Interviewer: The target is an ABM domain-containing protein: MSRVTFVSRMTVKEGREADFVRLCKQLTEKVHASEPDTLYYEFFRLREPRRYAVIESFASQEAEEAHMNSAALAELGPGIIDCLDGEYVREYLDPFEAP

The starting binder is a nanobody: EVQLVESGGGLVQAGGSLGLSCSASGLILGSNATGWYRQAPGKQREFVARITSRGGTDYADTVKGRFTISRDNAKNTVYLQMNSLKPEDTAVYYCSSLTRRMRFYWGQGTLVTVSS

This is the structural model for those sequences.
């Protein structure tokens, strides 16, 4: 019932952007193919060098949990994290009509 | 502080069996996708097995039918039963748990050596 939406921002290690983009594309394709309750899932380049974001929106907390438990994330997630310089910074986005 | 501790590694002959365990503190394994990865000398770390928060399991093709992952929520422990071991299974085995904030926690690893 309650949608879950967030944006996460990250920095990629110098020399690792090609690997990062490739892995993120593979993950995005698998998410779109296998997760009907994931309403939005896209990675973006930010305008500053080596800065990226992902916007994720799920139909429910259960849909977010299903994504976190997915085979795609288990397979591709470690490689994506290995490309990062530091931690994710996540910000949850609530709609104006939230309960 | 989060800690994952693997145990059960050792030397075993080809065809044998070995059971690994991963105990956690500072993290509830049953709330996360938790799994096993392995790294052989000179190779990249590879996925072995995963158990989800809801109990679903998945395995790498190279271990299907030989390895079984399970979880005991009361002990906050995940297990990997390895049967019909081959020399190619020789590796350091790592336990990992993925949080909702996309953080993979890793143990220090336990060495499994399969001799021919």
């Amino acid at each position: 019932m309650s949608r879950v939406t967030f944006v996460s921002r990250m920095t990629v290690k110098e020399g690792r952007e090609a690997d990062f983009v490739r892995l993120c594309k593979q993950l995005t394709e698998k998410v779109h193919a296998s997760e009907p309750d994931t309403l939005y899932y896209e990675f973006f380049r930010l305008r500053e060098p080596r800065r990226y974001a992902v916007i994720e929106s799920f139909a429910s907390q259960e849909a977010e949990e299903a994504h976190m438990n997915s085979a795609a994330l288990a397979e591709l997630g470690p490689g994506i994290i290995d490309c990062l310089d530091g931690e994710y910074v996540r910000e949850y986005l609530d709609p104006f009509e939230a309960p | 502080e989060v800690q994952l501790v693997e145990s059960g590694g050792g030397l075993v002959q080809a065809g044998g069996s070995l059971g690994l365990s991963c105990s956690a503190s500072g993290l509830i394994l049953g709330s996360n996708a938790t799994g096993w990865y392995r790294q052989a000398p000179g190779k990249q770390r590879e996925f072995v097995a995963r158990i989800t928060s809801r109990g679903g399991t998945d395995y790498a093709d190279t271990v299907k039918g030989r390895f079984t992952i399970s979880r005991d929520n009361a002990k906050n422990t995940v297990y990997l039963q390895m049967n019909s071991l081959k020399p190619e299974d020789t590796a350091v085995y790592y336990c990992s748990s993925l949080t909702r904030r996309m953080r993979f926690y890793w143990g220090q690893g336990t060495l499994v050596t399969v001799s021919s």

Where do they meet?

Designer: Mostly along a helical stretch of the target, from E64 to D82, with Y88 and R90 alongside. The nanobody's CDR2 meets target E65, N69 and A71, while CDR3 covers a hydrophobic surface including target M68, L73, P78 and I81. Framework aromatics rest against target A74 and P78. Numbering runs sequentially along each chain, without an antibody scheme. All structures and effects on binding here are computed predictions rather than measurements.

Interviewer: What happens to binding if the first round goes with T99N/R100I?

Designer: It is predicted to weaken. In CDR3, T99 only grazes target M68, but R100 makes a salt bridge to target E64 and a backbone hydrogen bond to target R90. Isoleucine cannot keep that bridge, a plausible cost, though the variant has no reliable pose to inspect.

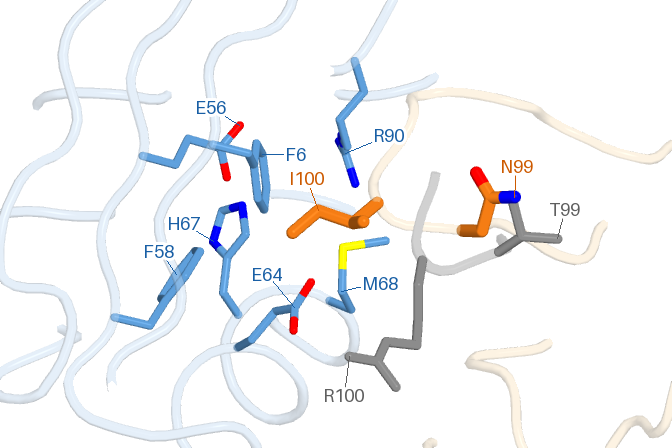
T99N/R100I laid onto the earlier pose near target E64, M68 and R90, with old side chains gray, new ones orange and target residues blue. In every panel, a dashed line is a polar contact in that particular model; some don't hold up in repeat predictions, and the text doesn't count them.

Interviewer: True or false: T52V/D58A would outperform the baseline.

Designer: False, it is expected to underperform. In CDR2, T52 rests on target N69 and D58 brushes target A71. Both mutations remove polar groups, but the variant cannot be placed with confidence, so the cause is unclear.

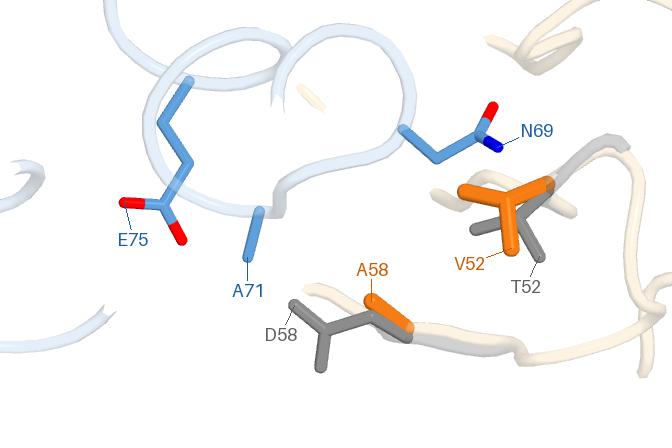
T52V/D58A laid onto the earlier pose near target N69, A71 and E75.

Interviewer: Which direction does affinity move with R50W/D58G?

Designer: Sharply upward in the prediction, making this the baseline. W50 in CDR2 keeps arginine's hydrogen bond to the target N69 backbone and packs against target A74 instead of A71. G58 gives up a marginal contact. A flat indole may suit the small, nonpolar alanine, though either mutation could contribute.

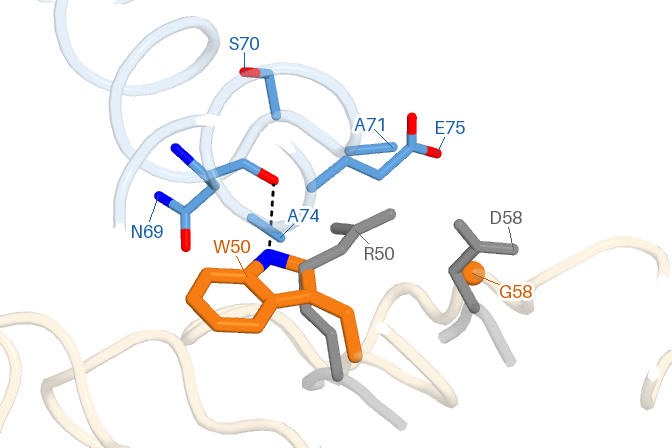
R50W/D58G beside target N69, A71 and A74.

Interviewer: What does R54G/F104I do to binding?

Designer: Modelled binding gets weaker. G54 in CDR2 loses the salt bridge to target E65, while I104 in CDR3 keeps target P78 and I81 but loses target G77. The whole pose shifts too, rearranging other contacts, so the blame is hard to assign.

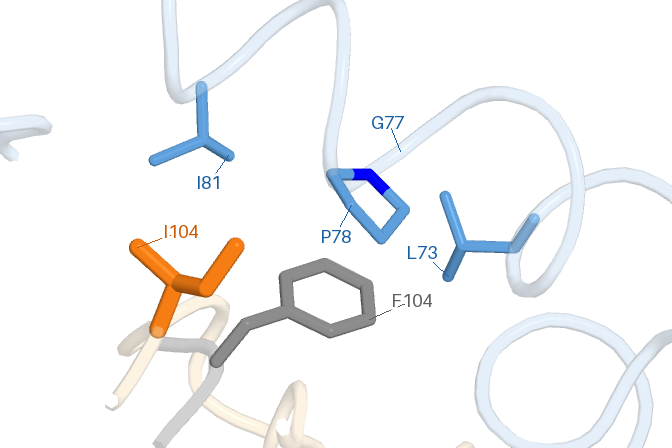
F104I beside target G77, P78 and I81.

Interviewer: True or false: W50R/F104Y would beat the baseline.

Designer: False, it is predicted to fall short. R50 still bonds to the target N69 backbone, and Y104 keeps phenylalanine's contacts while adding a hydrogen bond to the target L73 backbone. The contacts don't explain the decline, although it fits a preference for tryptophan at 50.

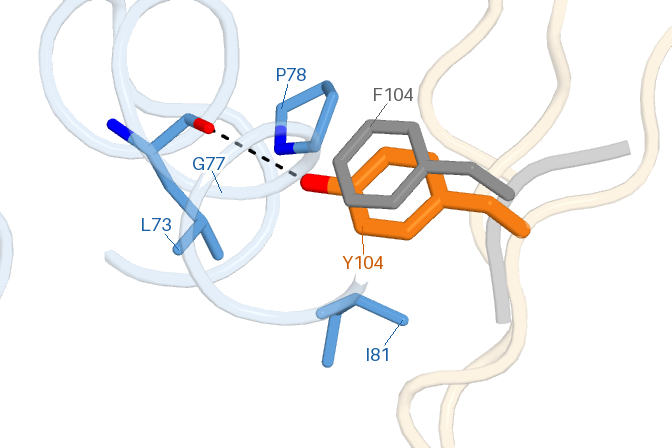
F104Y beside target L73, G77, P78 and I81.

Interviewer: Which way does affinity go with S53T?

Designer: Upward, as computed, and T53 joins the baseline. This CDR2 position hydrogen-bonds to target N69 through both backbone and side chain, before and after. Threonine keeps the hydroxyl, and its extra methyl may steady the arrangement.

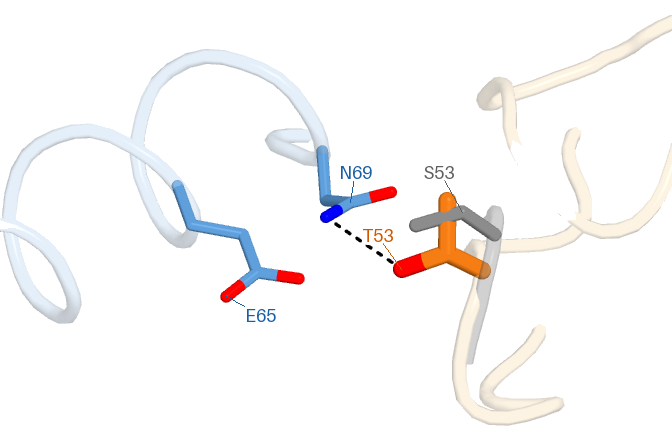
S53T beside target E65 and N69.

Interviewer: What happens if we go with A33S?

Designer: Predicted binding weakens. A33 in CDR1 packs against target N69, and serine turns that contact into a hydrogen bond. The bond may not repay the cost of stripping water from the hydroxyl, particularly as that asparagine already has partners.

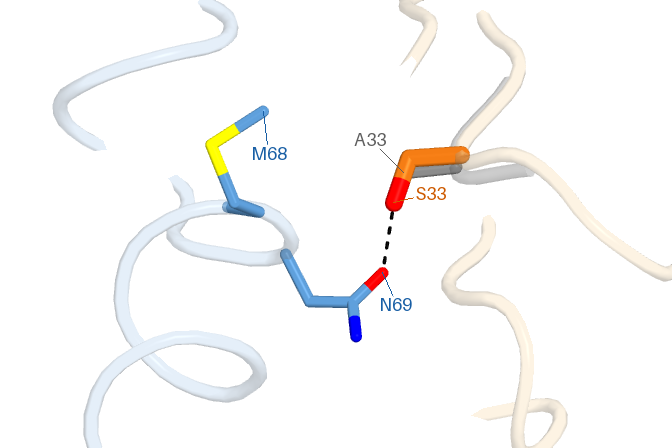
A33S beside target M68 and N69.

Interviewer: True or false: T99I/F104I would bind better than the baseline.

Designer: False, it is expected to do far worse. T99 has only a glancing contact with target M68, whereas F104 spans target G77, P78 and I81. No dependable pose emerges. Both variants carrying I104 lose ground, hinting that the ring matters, but neither isolates it.

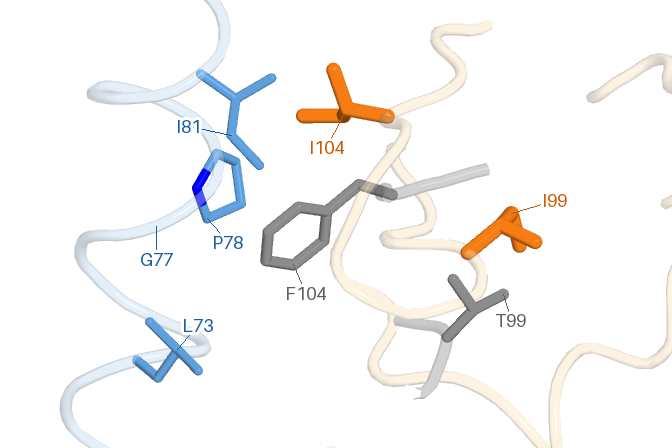
T99I/F104I with target L73, G77, P78 and I81.

Interviewer: Where does affinity move with T53S/R101S?

Designer: Steeply downward in the prediction. S53 keeps its bonds to target N69, and S101 in CDR3 loses a faint contact with target Y88. Elsewhere, W50 loses its bond to the target N69 backbone, and R100 replaces R54 in pairing with target E65. Undoing the favorable threonine probably explains part of the drop.

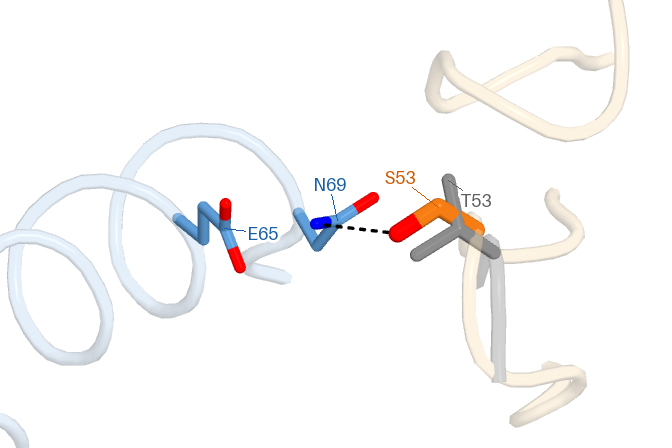
T53S beside target E65 and N69.

Interviewer: What becomes of binding with W50R/R54G?

Designer: It weakens in the model. R50 holds the bond to target N69 and touches target A71 and A74, but G54 abandons target E65. R100 picks up that glutamate, apparently without making up the difference. Either mutation could be responsible.

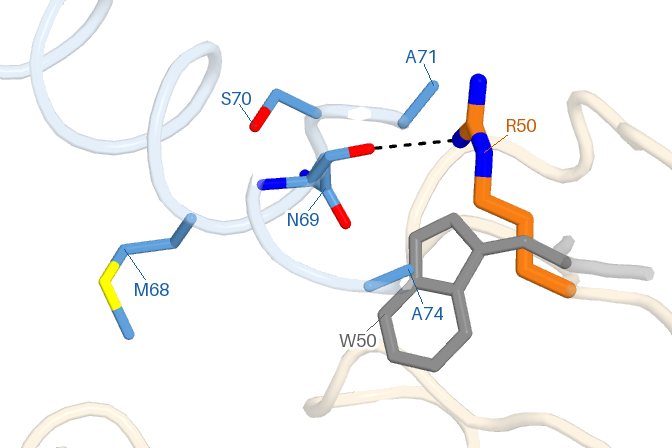
W50R beside target N69, A71 and A74.

Interviewer: True or false: A33F/L98M would outperform the baseline.

Designer: False, it is predicted to underperform badly. A33 sits against target N69, and L98 in CDR3 against target M68 and L73. Phenylalanine may be too bulky for alanine's place, but with two mutations and no trustworthy pose, that remains a guess.

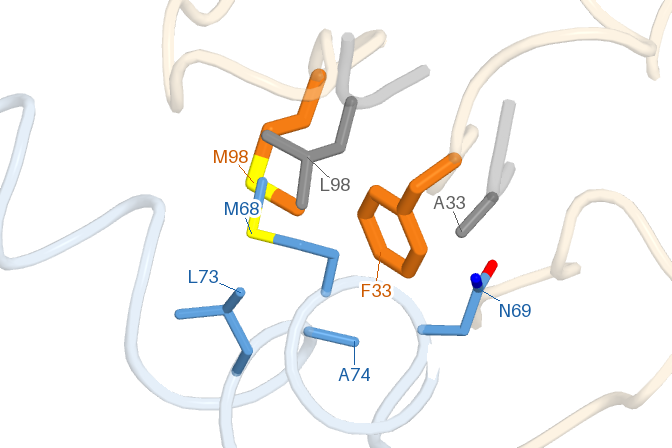
A33F/L98M with target M68, N69 and L73.

Interviewer: Which direction does affinity take with L98F alone?

Designer: Far downward, as modelled. Leucine touches both target M68 and L73, while phenylalanine keeps only the latter, and the binder's M102 loses its own contact with target L73. The rigid ring seems to disrupt shared packing, suggesting that this hydrophobic patch is selective about shape.

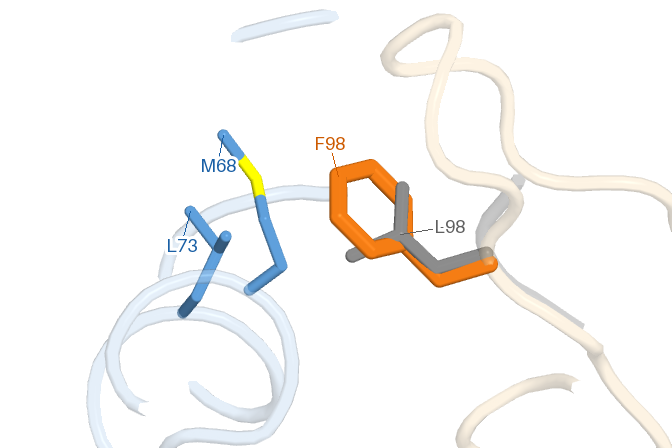
L98F beside target M68 and L73.

Interviewer: What happens to binding with G58Y/R101E?

Designer: It is predicted to improve, and both mutations enter the baseline. Y58 packs against target A71, where glycine has no lasting contact. E101, like arginine, only skims target Y88. The new aromatic packing is the likelier explanation, but this round cannot separate it from the charge reversal.

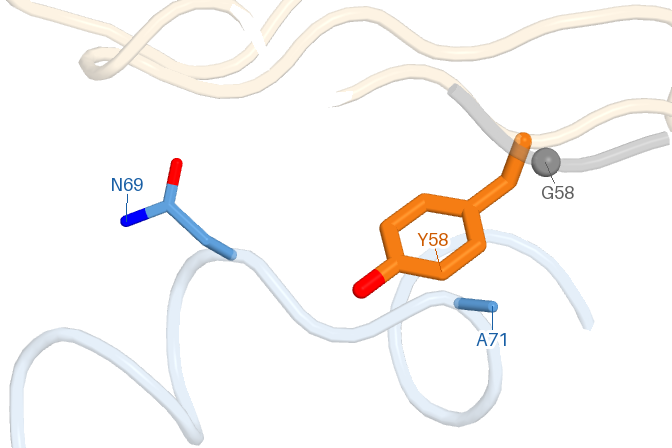
G58Y beside target N69 and A71.

Interviewer: True or false: L98P would beat that baseline.

Designer: False, computed binding is weaker. Proline scarcely reaches target M68 and leaves target L73, while T53 and R54 lose their hold on target E65. New contacts, including a backbone bond from E101 to target Y88, apparently cannot compensate. Proline may also distort the loop.

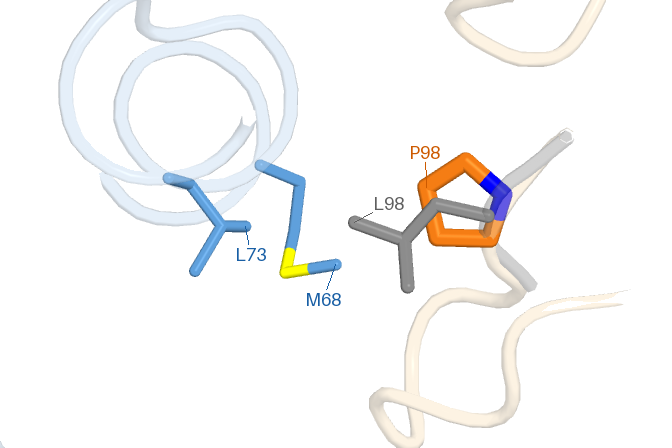
L98P beside target M68 and L73.

Interviewer: Which way does affinity move with M102E?

Designer: Nowhere much in the prediction, so M102 stays. This CDR3 methionine lies against target M68, L73 and Y88. Glutamate keeps the first two contacts, hydrogen-bonds to target H67 and Y88, and forms a salt bridge with target R90. However, it approaches negatively charged target E56, and F104 loses target I81. Gains and costs may cancel.

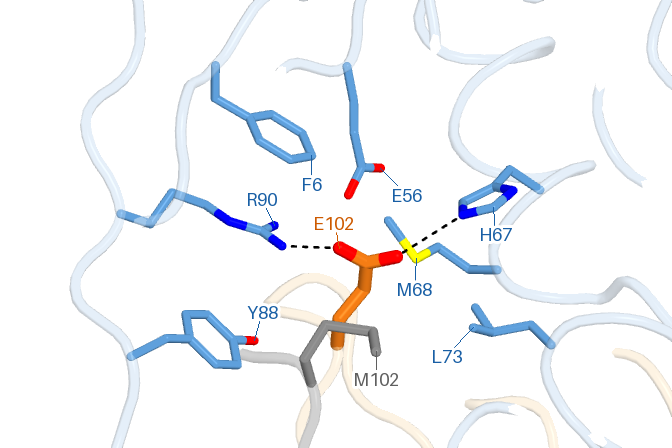
M102E among target E56, H67, M68, Y88 and R90.

Interviewer: What if we go with F104M?

Designer: Predicted binding gets much weaker. Methionine keeps target P78 and I81 but, like isoleucine, misses target G77. Framework R45 also loses a salt bridge to target D82, and T53 a bond to target E65. Glycine leaves the helix backbone exposed, and a flat ring probably covers it better than a flexible chain.

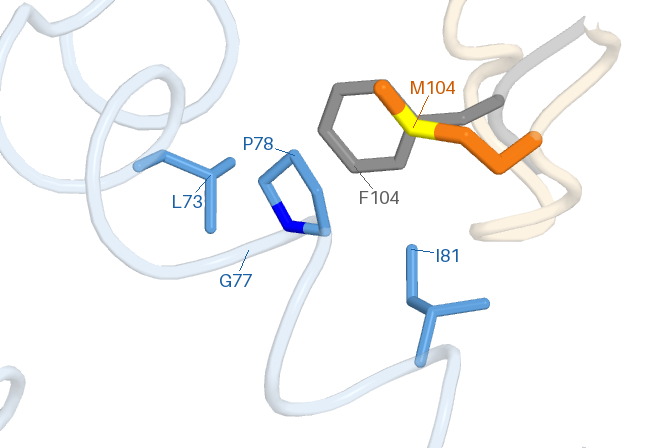
F104M beside target G77, P78 and I81.

Interviewer: True or false: W50E/M102Q would outperform the baseline.

Designer: False, it is expected to fall far behind. E50 still touches target A74 but loses the bond to the target N69 backbone, plausibly because glutamate lacks the donor that tryptophan and arginine share. Q102 gains hydrogen bonds to target E56 and Y88 but leaves target L73. Either loss could matter.

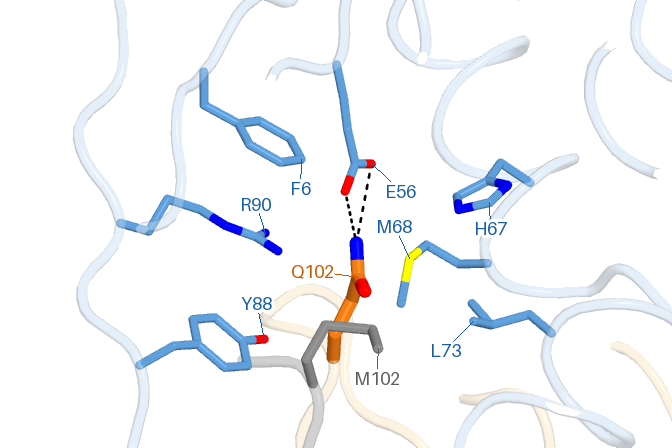
M102Q among target E56, M68, L73, Y88 and R90.

Interviewer: Which design comes out best overall?

Designer: The one carrying R50W/S53T/D58Y/R101E relative to the start: EVQLVESGGGLVQAGGSLGLSCSASGLILGSNATGWYRQAPGKQREFVAWITTRGGTYYADTVKGRFTISRDNAKNTVYLQMNSLKPEDTAVYYCSSLTREMRFYWGQGTLVTVSS

It is predicted to bind far better than the starting nanobody, with a confidently modelled interface.

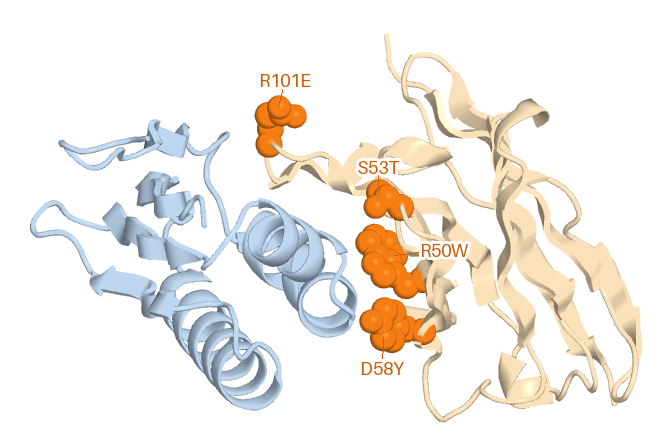
The final complex, with the target pale blue, the binder pale orange and the side chains changed from the start as orange spheres.

Interviewer: So what does this target want from a binder?

Designer: The predictions favor a closely fitted hydrophobic CDR3: leucine at 98 on target M68 and L73, methionine at 102 beside it, and phenylalanine at 104 across target G77, P78 and I81. Position 102 also tolerates glutamate. Framework Y37, F47 and W106 extend the packing around target A74 and P78.

Around target N69, they favor a small alanine at 33 and a hydrogen-bonding threonine at 53. Tryptophan at 50 and tyrosine at 58 appear to suit target A74 and A71, though each arrives with a second mutation. Arginines at 45, 54 and 100 pair with target D82, E65 and E64 respectively, but none is tested alone.

The predictions argue against phenylalanine or proline at 98, serine at 33 and losing the ring at 104, and more tentatively against replacing W50, R54 or R100. On this surface, they favor preserving a snug fit over simply adding hydrogen bonds.